The target was the 30S processome protein Utp24 from a Candidatus Bathyarchaeota archaeon.

Target sequence: MPIKIILDSNFLLIPFQFGVNIFEAIEDLLDRNIEFIVLPQIIEEVKRIANGMGNDSRGAKLALKLIEERCKVLDLEGIKGLGVDESIVRAAVKLGAAVATNDKELRRKLRSKGIPTIFLRERSHLDIDGYIP

Starting minibinder sequence: DDREDFRDLAEFLIERFDQDPEDRTEAKREIRSLAREWLNDEIDQEESLERMIDIAEDQMEEAEEADDRERRNRYSFVLELYSIFQ

In silico complex, binder last:
């Protein structure tokens, strides 16, 4: 039974910002079968970055291709109209998933609900806060 | 459009690989040179990818032998990108 990991938009940009293969790094960290999940709201956020003029626009275009290759896009009932962070929390509870994110406020919120998080440490490697059964 | 998508990869490799001062640099220069050769129509996409893949695989093997996890992971990422375009 694969472990489900929901990826935040900032996490999907890490490979292009820091040269870290997040998919392999998560697989090595957990040593389990993993299903990487991306919510539609996260896809839209990555698309906006890809179409913008910022430094991350090219990485975001390439990230969209990695999402097609490595991730499952799940549109869940009950998350439409929620903010991105609330959507992630709701989806994590619904799916029994961990969440990969560097957003410190989101990590605190997830921790308060007992949801495990994966985050980037020192711009180079991943670590986990919490326990994945 | 495969060509436009591959241009995004080539330009990412040129921009990104110049910005990492800790990467030991011959492989990085070769990958960047291949990206530029493709942009200048000096080699085709298949040849560019094949040579970039060989370089990245060699780098992963060297990193694994040296127990250099960051380098291994970095070139693993580069290989994953190349697989999209094969």
């Amino acid at each position: 039974m694969p472990i489900k990991i929901i990826l935040d938009s900032n996490f999907l940009l890490i490979p292009f910002q820091f040269g870290v293969n997040i998919f392999e790094a998560i697989e090595d960290l957990l040593d389990r079968n993993i299903e990487f999940i991306v919510l539609p709201q996260i896809i839209e956020e990555v698309k906006r970055i890809a179409n913008g003029m910022g430094n991350d626009s090219r990485g975001a275009k390439l990230a969209l291709k990695l999402i097609e290759e490595r991730c499952k896009v799940l549109d869940l009932e009950g998350i439409k109209g929620l903010g991105v962070d609330e959507s992630i929390v709701r989806a994590a509870v619904k799916l029994g998933a961990a969440v990969a994110t560097n957003d410190k406020e989101l990590r605190r919120k997830l921790r308060s609900k007992g949801i495990p998080t994966i985050f980037l440490r020192e711009r180079s490697h991943l670590d986990i806060d919490g326990y994945i059964p | 459009d495969d060509r436009e998508d591959f241009r995004d990869l080539a330009e990412f490799l040129i921009e990104r690989f110049d910005q990492d001062p800790e990467d030991r640099t011959e492989a990085k220069r070769e990958i960047r040179s291949l990206a530029r050769e493709w942009l200048n129509d000096e080699i085709d996409q298949e040849e560019s990818l094949e040579r970039m893949i060989d370089i990245a695989e060699d780098q992963m093997e060297e990193a694994e032998e040296a127990d250099d996890r960051e380098r291994r992971n970095r070139y693993s990422f580069v290989l994953e990108l190349y697989s999209i375009f094969q």

All structures and binding effects described here were computed and await experimental testing.

## Mutant 1: position 15

The binder mutation p.Glu15Ile, in helix 1, was predicted to be neutral. Glutamate had formed a salt bridge with target Arg58, whereas isoleucine packed against that residue, suggesting that nonpolar contact could offset the lost charge pair. The starting sequence remained the working design.

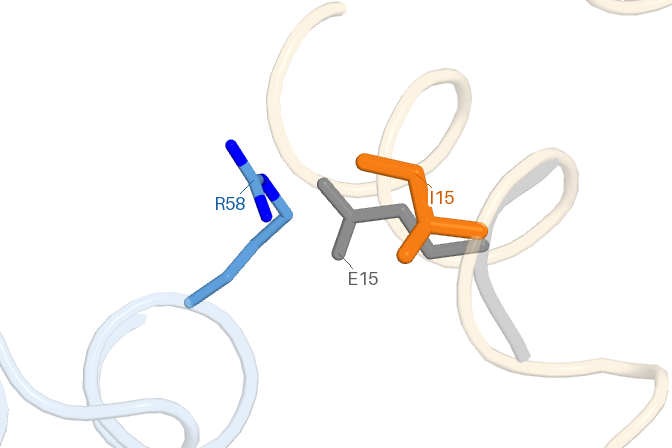
Binder p.Glu15Ile beside target Arg58, with the old side chain gray, the new one orange and the target blue. The close-ups each come from a single predicted structure, whose polar contacts are dashed; some don't hold up in repeat predictions, and the text doesn't count them.

## Mutant 2: positions 5, 70 and 77

The combination p.Asp5Tyr/p.Glu70Ser/p.Phe77His was predicted to be severely damaging and was discarded. Binder Asp5 had paired with target Lys65, while in helix 4 Glu70 had hydrogen-bonded to target Ser124 and Phe77 had rested against target Pro15, Phe16 and Asn21. The mutant could not be placed reliably on the target, and no single mutation could be blamed.

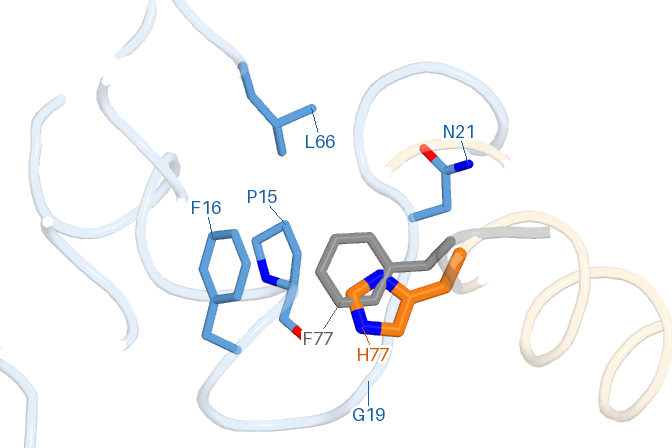
Binder p.Phe77His with target Pro15, Phe16, Gly19, Asn21 and Leu66.

## Mutant 3: positions 18 and 60

The mutant p.Asp18Thr/p.Met60Arg outperformed the working design in silico and replaced it. Neither position, in helices 1 and 3 respectively, touched the target consistently before or after, so the contacts did not explain the gain.

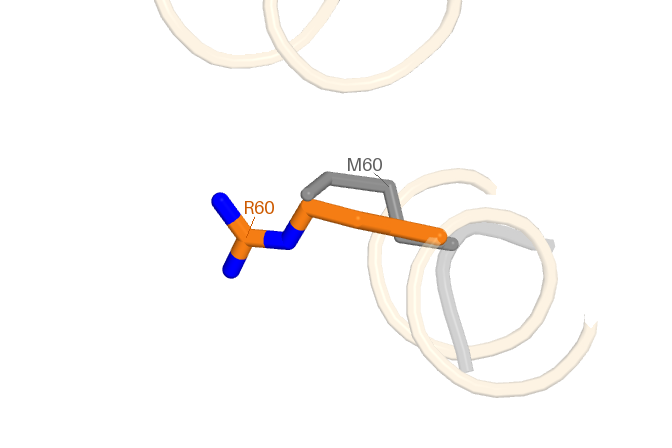
Binder p.Met60Arg, with no target residue near enough to be drawn.

## Mutant 4: position 84

The predicted effect of p.Ile84Trp was strongly negative, and isoleucine was retained. Near the end of helix 4, Ile84 had packed against target Lys65 and Leu66. Tryptophan also reached target Glu69, and binder Phe77 gained contact with target Leu66. However, three binder–target interactions disappeared: the Asp5–Lys65 salt bridge, Phe12–Arg58 packing and the Ser76–Asn21 hydrogen bond. The bulky indole may have shifted the way both helices sat.

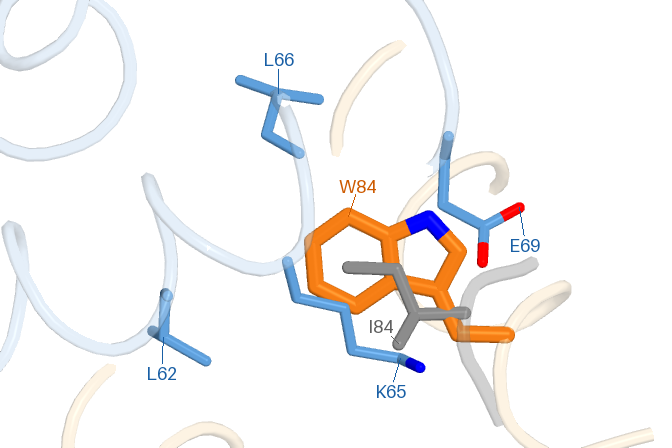
Binder p.Ile84Trp with target Leu62, Lys65, Leu66 and Glu69.

## Mutant 5: position 9

In helix 1, p.Leu9His was predicted to be highly deleterious and was rejected. Leu9 had only grazed target Leu62, yet the mutant yielded no dependable complex. Leucine may therefore have supported the binder's own hydrophobic packing, a role poorly suited to polar histidine.

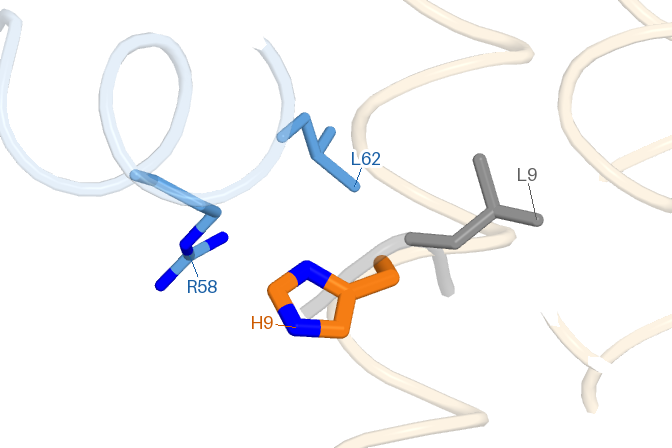
Binder p.Leu9His near target Arg58 and Leu62.

## Mutant 6: position 77

The mutation p.Phe77Gln underperformed greatly in silico and was not kept. Glutamine preserved packing against target Pro15 and Asn21, exchanged target Phe16 for Gly19 and Val20, and hydrogen-bonded to Asn21. Elsewhere, binder Ser76 lost its hydrogen bond to target Asn21, and binder Asp5 and Asp8 stopped packing against target Lys65 and Leu62, respectively. The new bond probably failed to repay the cost of burying a polar amide against a largely nonpolar surface.

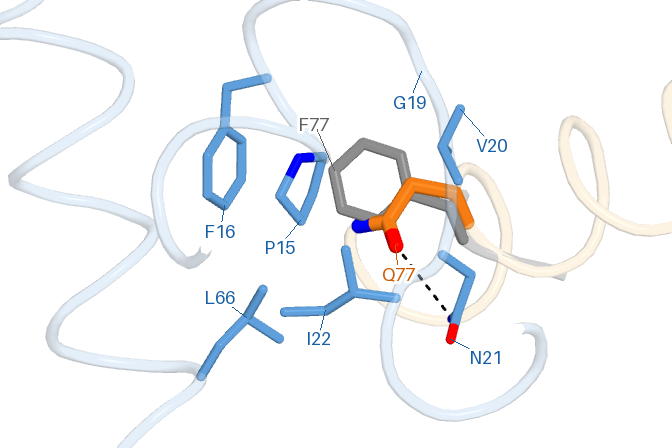
Binder p.Phe77Gln among target residues including Pro15, Phe16, Gly19, Val20 and Asn21.

## Mutant 7: positions 8 and 16

The helix 1 pair p.Asp8Ser/p.Arg16His was predicted to be damaging and was set aside. Serine still touched target Leu62 but could not reproduce aspartate's salt bridge with target Arg58. Binder Phe12 also lost its packing against that arginine, although binder Phe77 gained contact with target Leu66. Position 16 made only glancing contacts in either form, so the losses around Arg58 were a plausible but unproven cause.

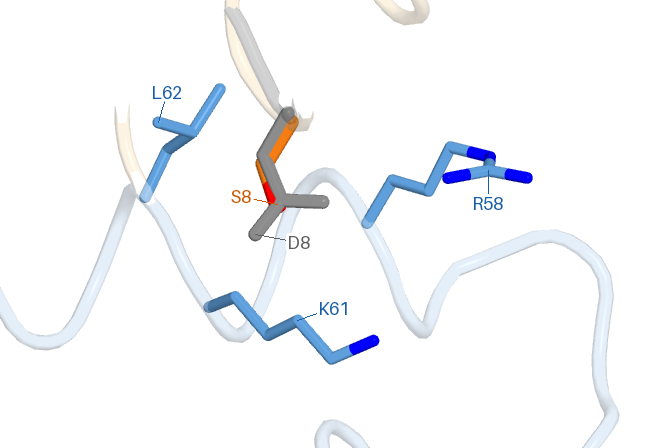
Binder p.Asp8Ser with target Arg58, Lys61 and Leu62.

## Mutant 8: positions 16, 70 and 73

For p.Arg16Pro/p.Glu70Asn/p.Asn73Arg, the predicted effect was sharply negative, leaving the working design unchanged. Binder Arg16 and Glu70 had been peripheral, but Asn73 had packed against target Val20 and Asn21 and hydrogen-bonded to target Glu24 and the Asn21 backbone. No reliable binding arrangement emerged. Proline may have disrupted helix 1, or the long arginine may not have fitted where asparagine did.

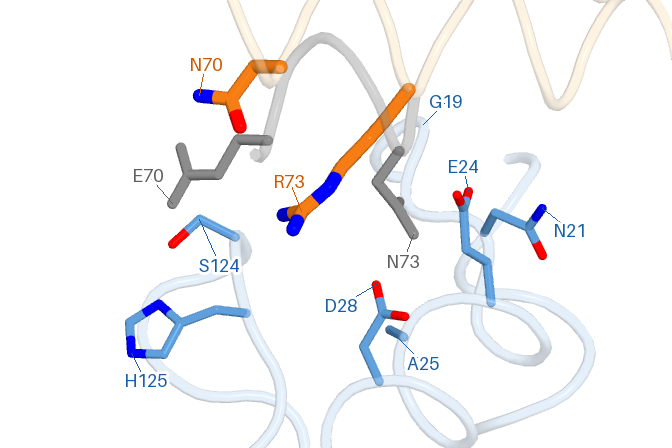
Binder p.Glu70Asn/p.Asn73Arg with target residues including Asn21, Glu24, Asp28 and Ser124.

## Mutant 9: position 5

The mutation p.Asp5Gly was predicted to be beneficial and entered the working design. It removed a salt bridge and packing with target Lys65, leaving only faint contact with that lysine and target Leu62. Binder Asp2 took over the salt bridge, and binder Phe85 gained packing against the lysine. Removing the side chain apparently allowed Lys65 to find more favorable partners.

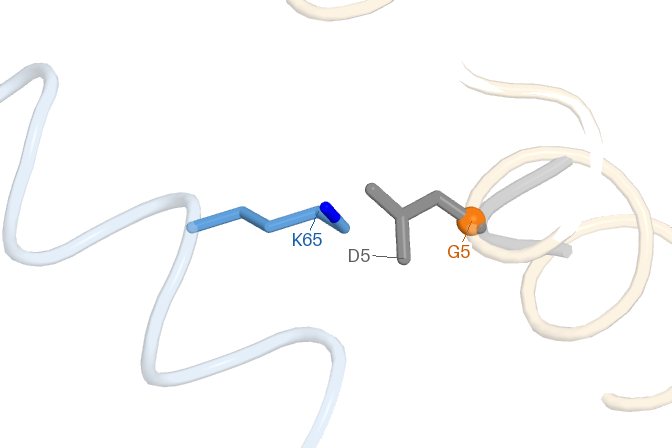
Binder p.Asp5Gly beside target Lys65.

## Mutant 10: position 80

In helix 4, p.Glu80Asp was predicted to be tolerated, but brought no gain and was not adopted. The shorter aspartate no longer packed against target Arg70, yet kept both the salt bridge to it and the hydrogen bond to target Asn21. The carboxylate thus seemed more important than side-chain length.

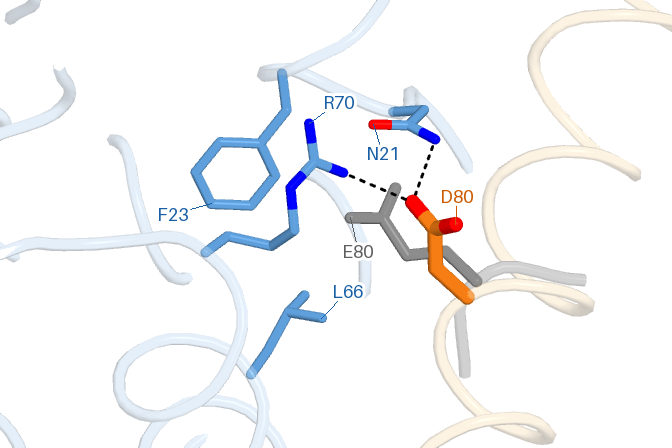
Binder p.Glu80Asp with target Asn21, Phe23, Leu66 and Arg70.

## Mutant 11: positions 8 and 15

The mutant p.Asp8Met/p.Glu15Lys underperformed by a wide margin in silico and was dropped. Binder Asp8 had lain against target Arg58 and Leu62, and Glu15 had formed a salt bridge with the same arginine. The mutant's placement was too uncertain to assign contacts. Removing two acids while adding a lysine probably made helix 1 electrostatically less compatible with Arg58.

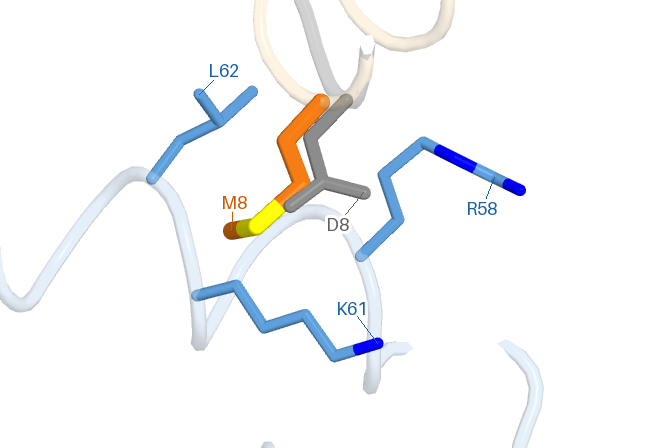
Binder p.Asp8Met, superimposed on the earlier design's pose, with target Arg58, Lys61 and Leu62.

## Mutant 12: positions 5, 54 and 77

The combination p.Gly5Leu/p.Asp54Ala/p.Phe77Leu was predicted to be advantageous and became the working design. Where glycine had scarcely reached the target, Leu5 packed against target Lys61, Leu62 and Lys65, a surface made partly nonpolar by the lysines' hydrocarbon stems. Binder Asp2 and Phe85 gave up their contacts with that last lysine. Binder Leu77 kept a hydrophobic group against target Pro15 and Asn21 while exchanging target Phe16 for Gly19. Position 54, in helix 3, had no persistent target contact in either form.

Elsewhere, binder Arg16 gained a hydrogen bond to the backbone of target Phe16, and binder Arg69 a salt bridge with target Asp28. The leucines plausibly contributed, although no mutation was tested alone.

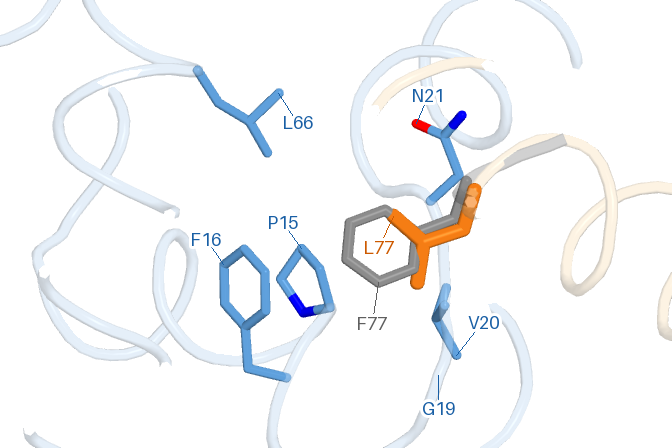
Binder p.Phe77Leu among target residues including Pro15, Phe16, Gly19 and Asn21.

## Mutant 13: positions 48 and 84

The pair p.Ser48Ala/p.Ile84Leu was predicted to be deleterious and was not retained. Neither residue at position 48, in helix 3, engaged the target steadily. Leu84 extended isoleucine's packing from target Lys65 to Leu66 and Glu69, and binder Glu80 also reached target Leu66. However, three binder–target salt bridges were lost: Asp8–Arg58, Arg69–Asp28 and Arg72–Glu24. Together with the tryptophan result, this suggested that isoleucine's β-branched shape suited the site, though an effect of Ala48 could not be excluded.

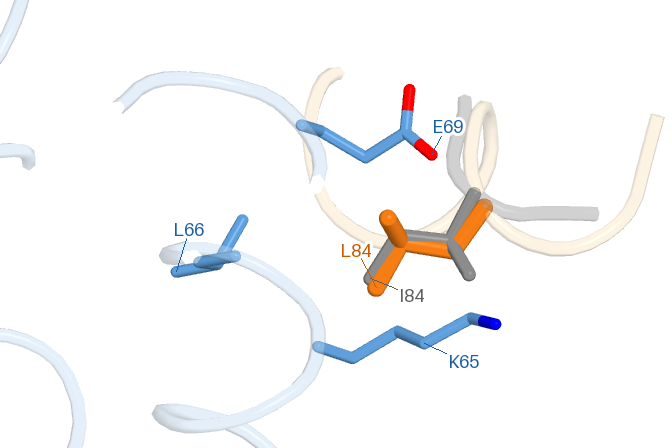
Binder p.Ile84Leu with target Lys65, Leu66 and Glu69.

## Mutant 14: positions 70 and 77

With p.Glu70Ile/p.Leu77Ser, the predicted effect was strongly negative, and the working design stood. Ile70 turned a marginal contact with target Ser124 into packing, and binder Glu80 reached target Leu66. Ser77 touched target Gly19, Val20 and Asn21 but lost leucine's contact with Pro15. The hydrogen bonds from binder Arg16 to target Phe16 and binder Ser76 to target Asn21 vanished, as did the salt bridge of binder Arg69. A polar residue at position 77 was again the likeliest cause.

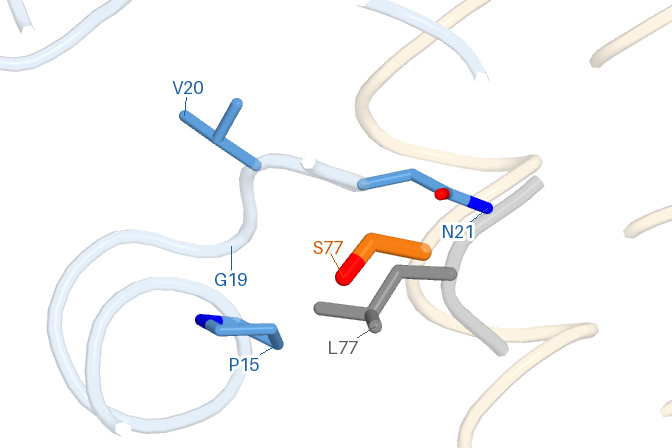
Binder p.Leu77Ser with target Pro15, Gly19, Val20 and Asn21.

## Mutant 15: positions 5, 74 and 77

The mutant p.Leu5Trp/p.Arg74Lys/p.Leu77His was predicted to be highly damaging and was discarded. It replaced two interface leucines and an arginine that had merely brushed target Phe18 and Gly19, and it gave no trustworthy complex. Like mutant 2, it combined a large aromatic residue at position 5 with histidine at 77, so crowding and buried polarity remained inseparable explanations.

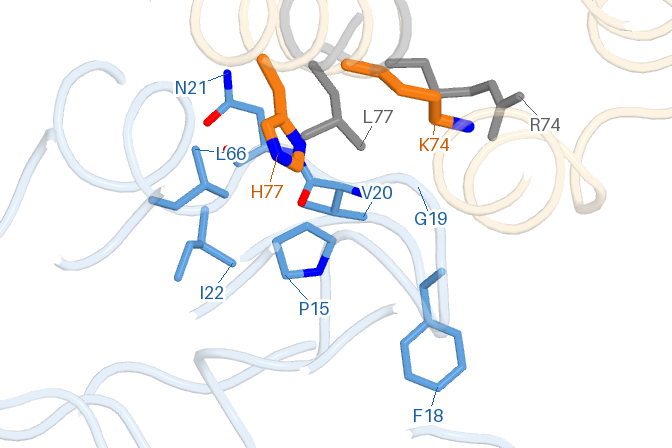
Binder p.Arg74Lys/p.Leu77His, superimposed on the earlier design's pose, with target residues including Pro15, Phe18, Gly19 and Asn21.

## Mutant 16: positions 9, 70 and 74

The combination p.Leu9Ile/p.Glu70Lys/p.Arg74Gln was predicted to be neutral and was not carried forward. Ile9 still grazed target Leu62, Lys70 lost glutamate's faint contacts with target Ser124 and His125, and Gln74 skimmed only target Gly19. Binder Ile84 gained packing against target Glu69, while binder Leu5 lost it against target Leu62. Unlike histidine, isoleucine kept position 9 hydrophobic, which may explain its acceptance.

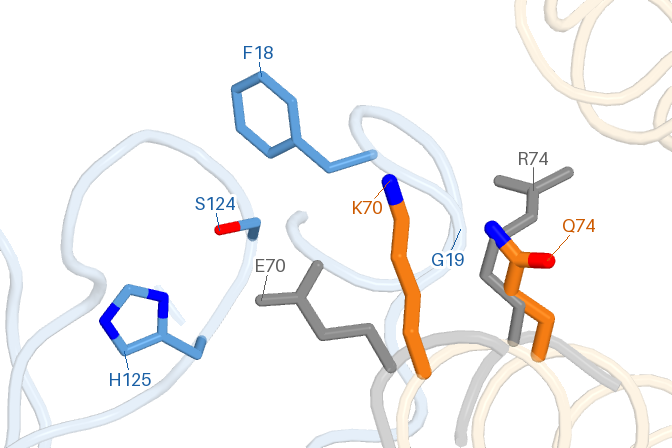
Binder p.Glu70Lys/p.Arg74Gln with target Phe18, Gly19, Ser124 and His125.

## Final design and interface preferences

Mutant 12 was the best design overall and far outperformed the starting binder in silico. Relative to that sequence, it carried p.Asp5Leu/p.Asp18Thr/p.Asp54Ala/p.Met60Arg/p.Phe77Leu.

Final sequence: DDRELFRDLAEFLIERFTQDPEDRTEAKREIRSLAREWLNDEIDQEESLERMIAIAEDQREEAEEADDRERRNRYSLVLELYSIFQ

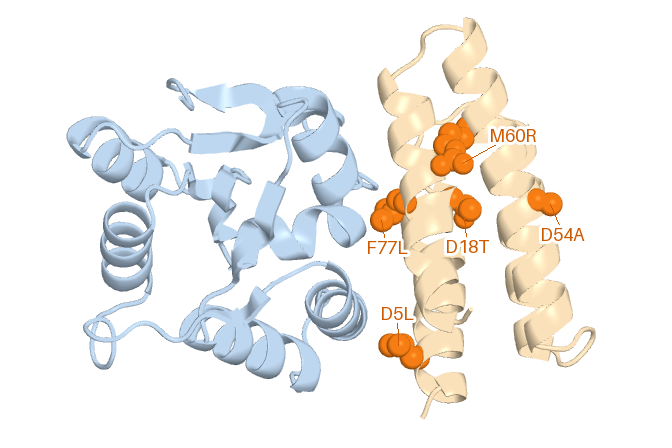
The final complex, with the target pale blue, the binder pale orange and side chains differing from the start shown as orange spheres.

The predictions favored an interface carried by binder helices 1 and 4, with hydrophobic side chains of suitable size. Binder Leu77 met target Pro15 and the adjacent loop, binder Leu5 and Ile84 met the target helix around Lys65, and binder Phe12 and Leu81, neither of which was varied, covered target Phe16. Position 9 accepted leucine or isoleucine, probably in support of the fold.

Around this packing, the models favored acidic residues on helix 1 facing target Arg58, although Glu15 alone was replaceable. They also retained an acid of either length at binder position 80 for target Arg70, hydrogen bonds from binder Asn73 and Ser76 to target Asn21, and binder Arg69 and Arg72 opposite target Glu24 and Asp28.

The predictions argued against polar residues at binder position 77, histidine at 9 and tryptophan at 84. Less certainly, because the mutations came in combinations, they disfavored large aromatics at 5, loss of Asp8, lysine at 15, proline at 16, arginine at 73 and leucine at 84. Additional local contacts were not in themselves a sign of better predicted binding.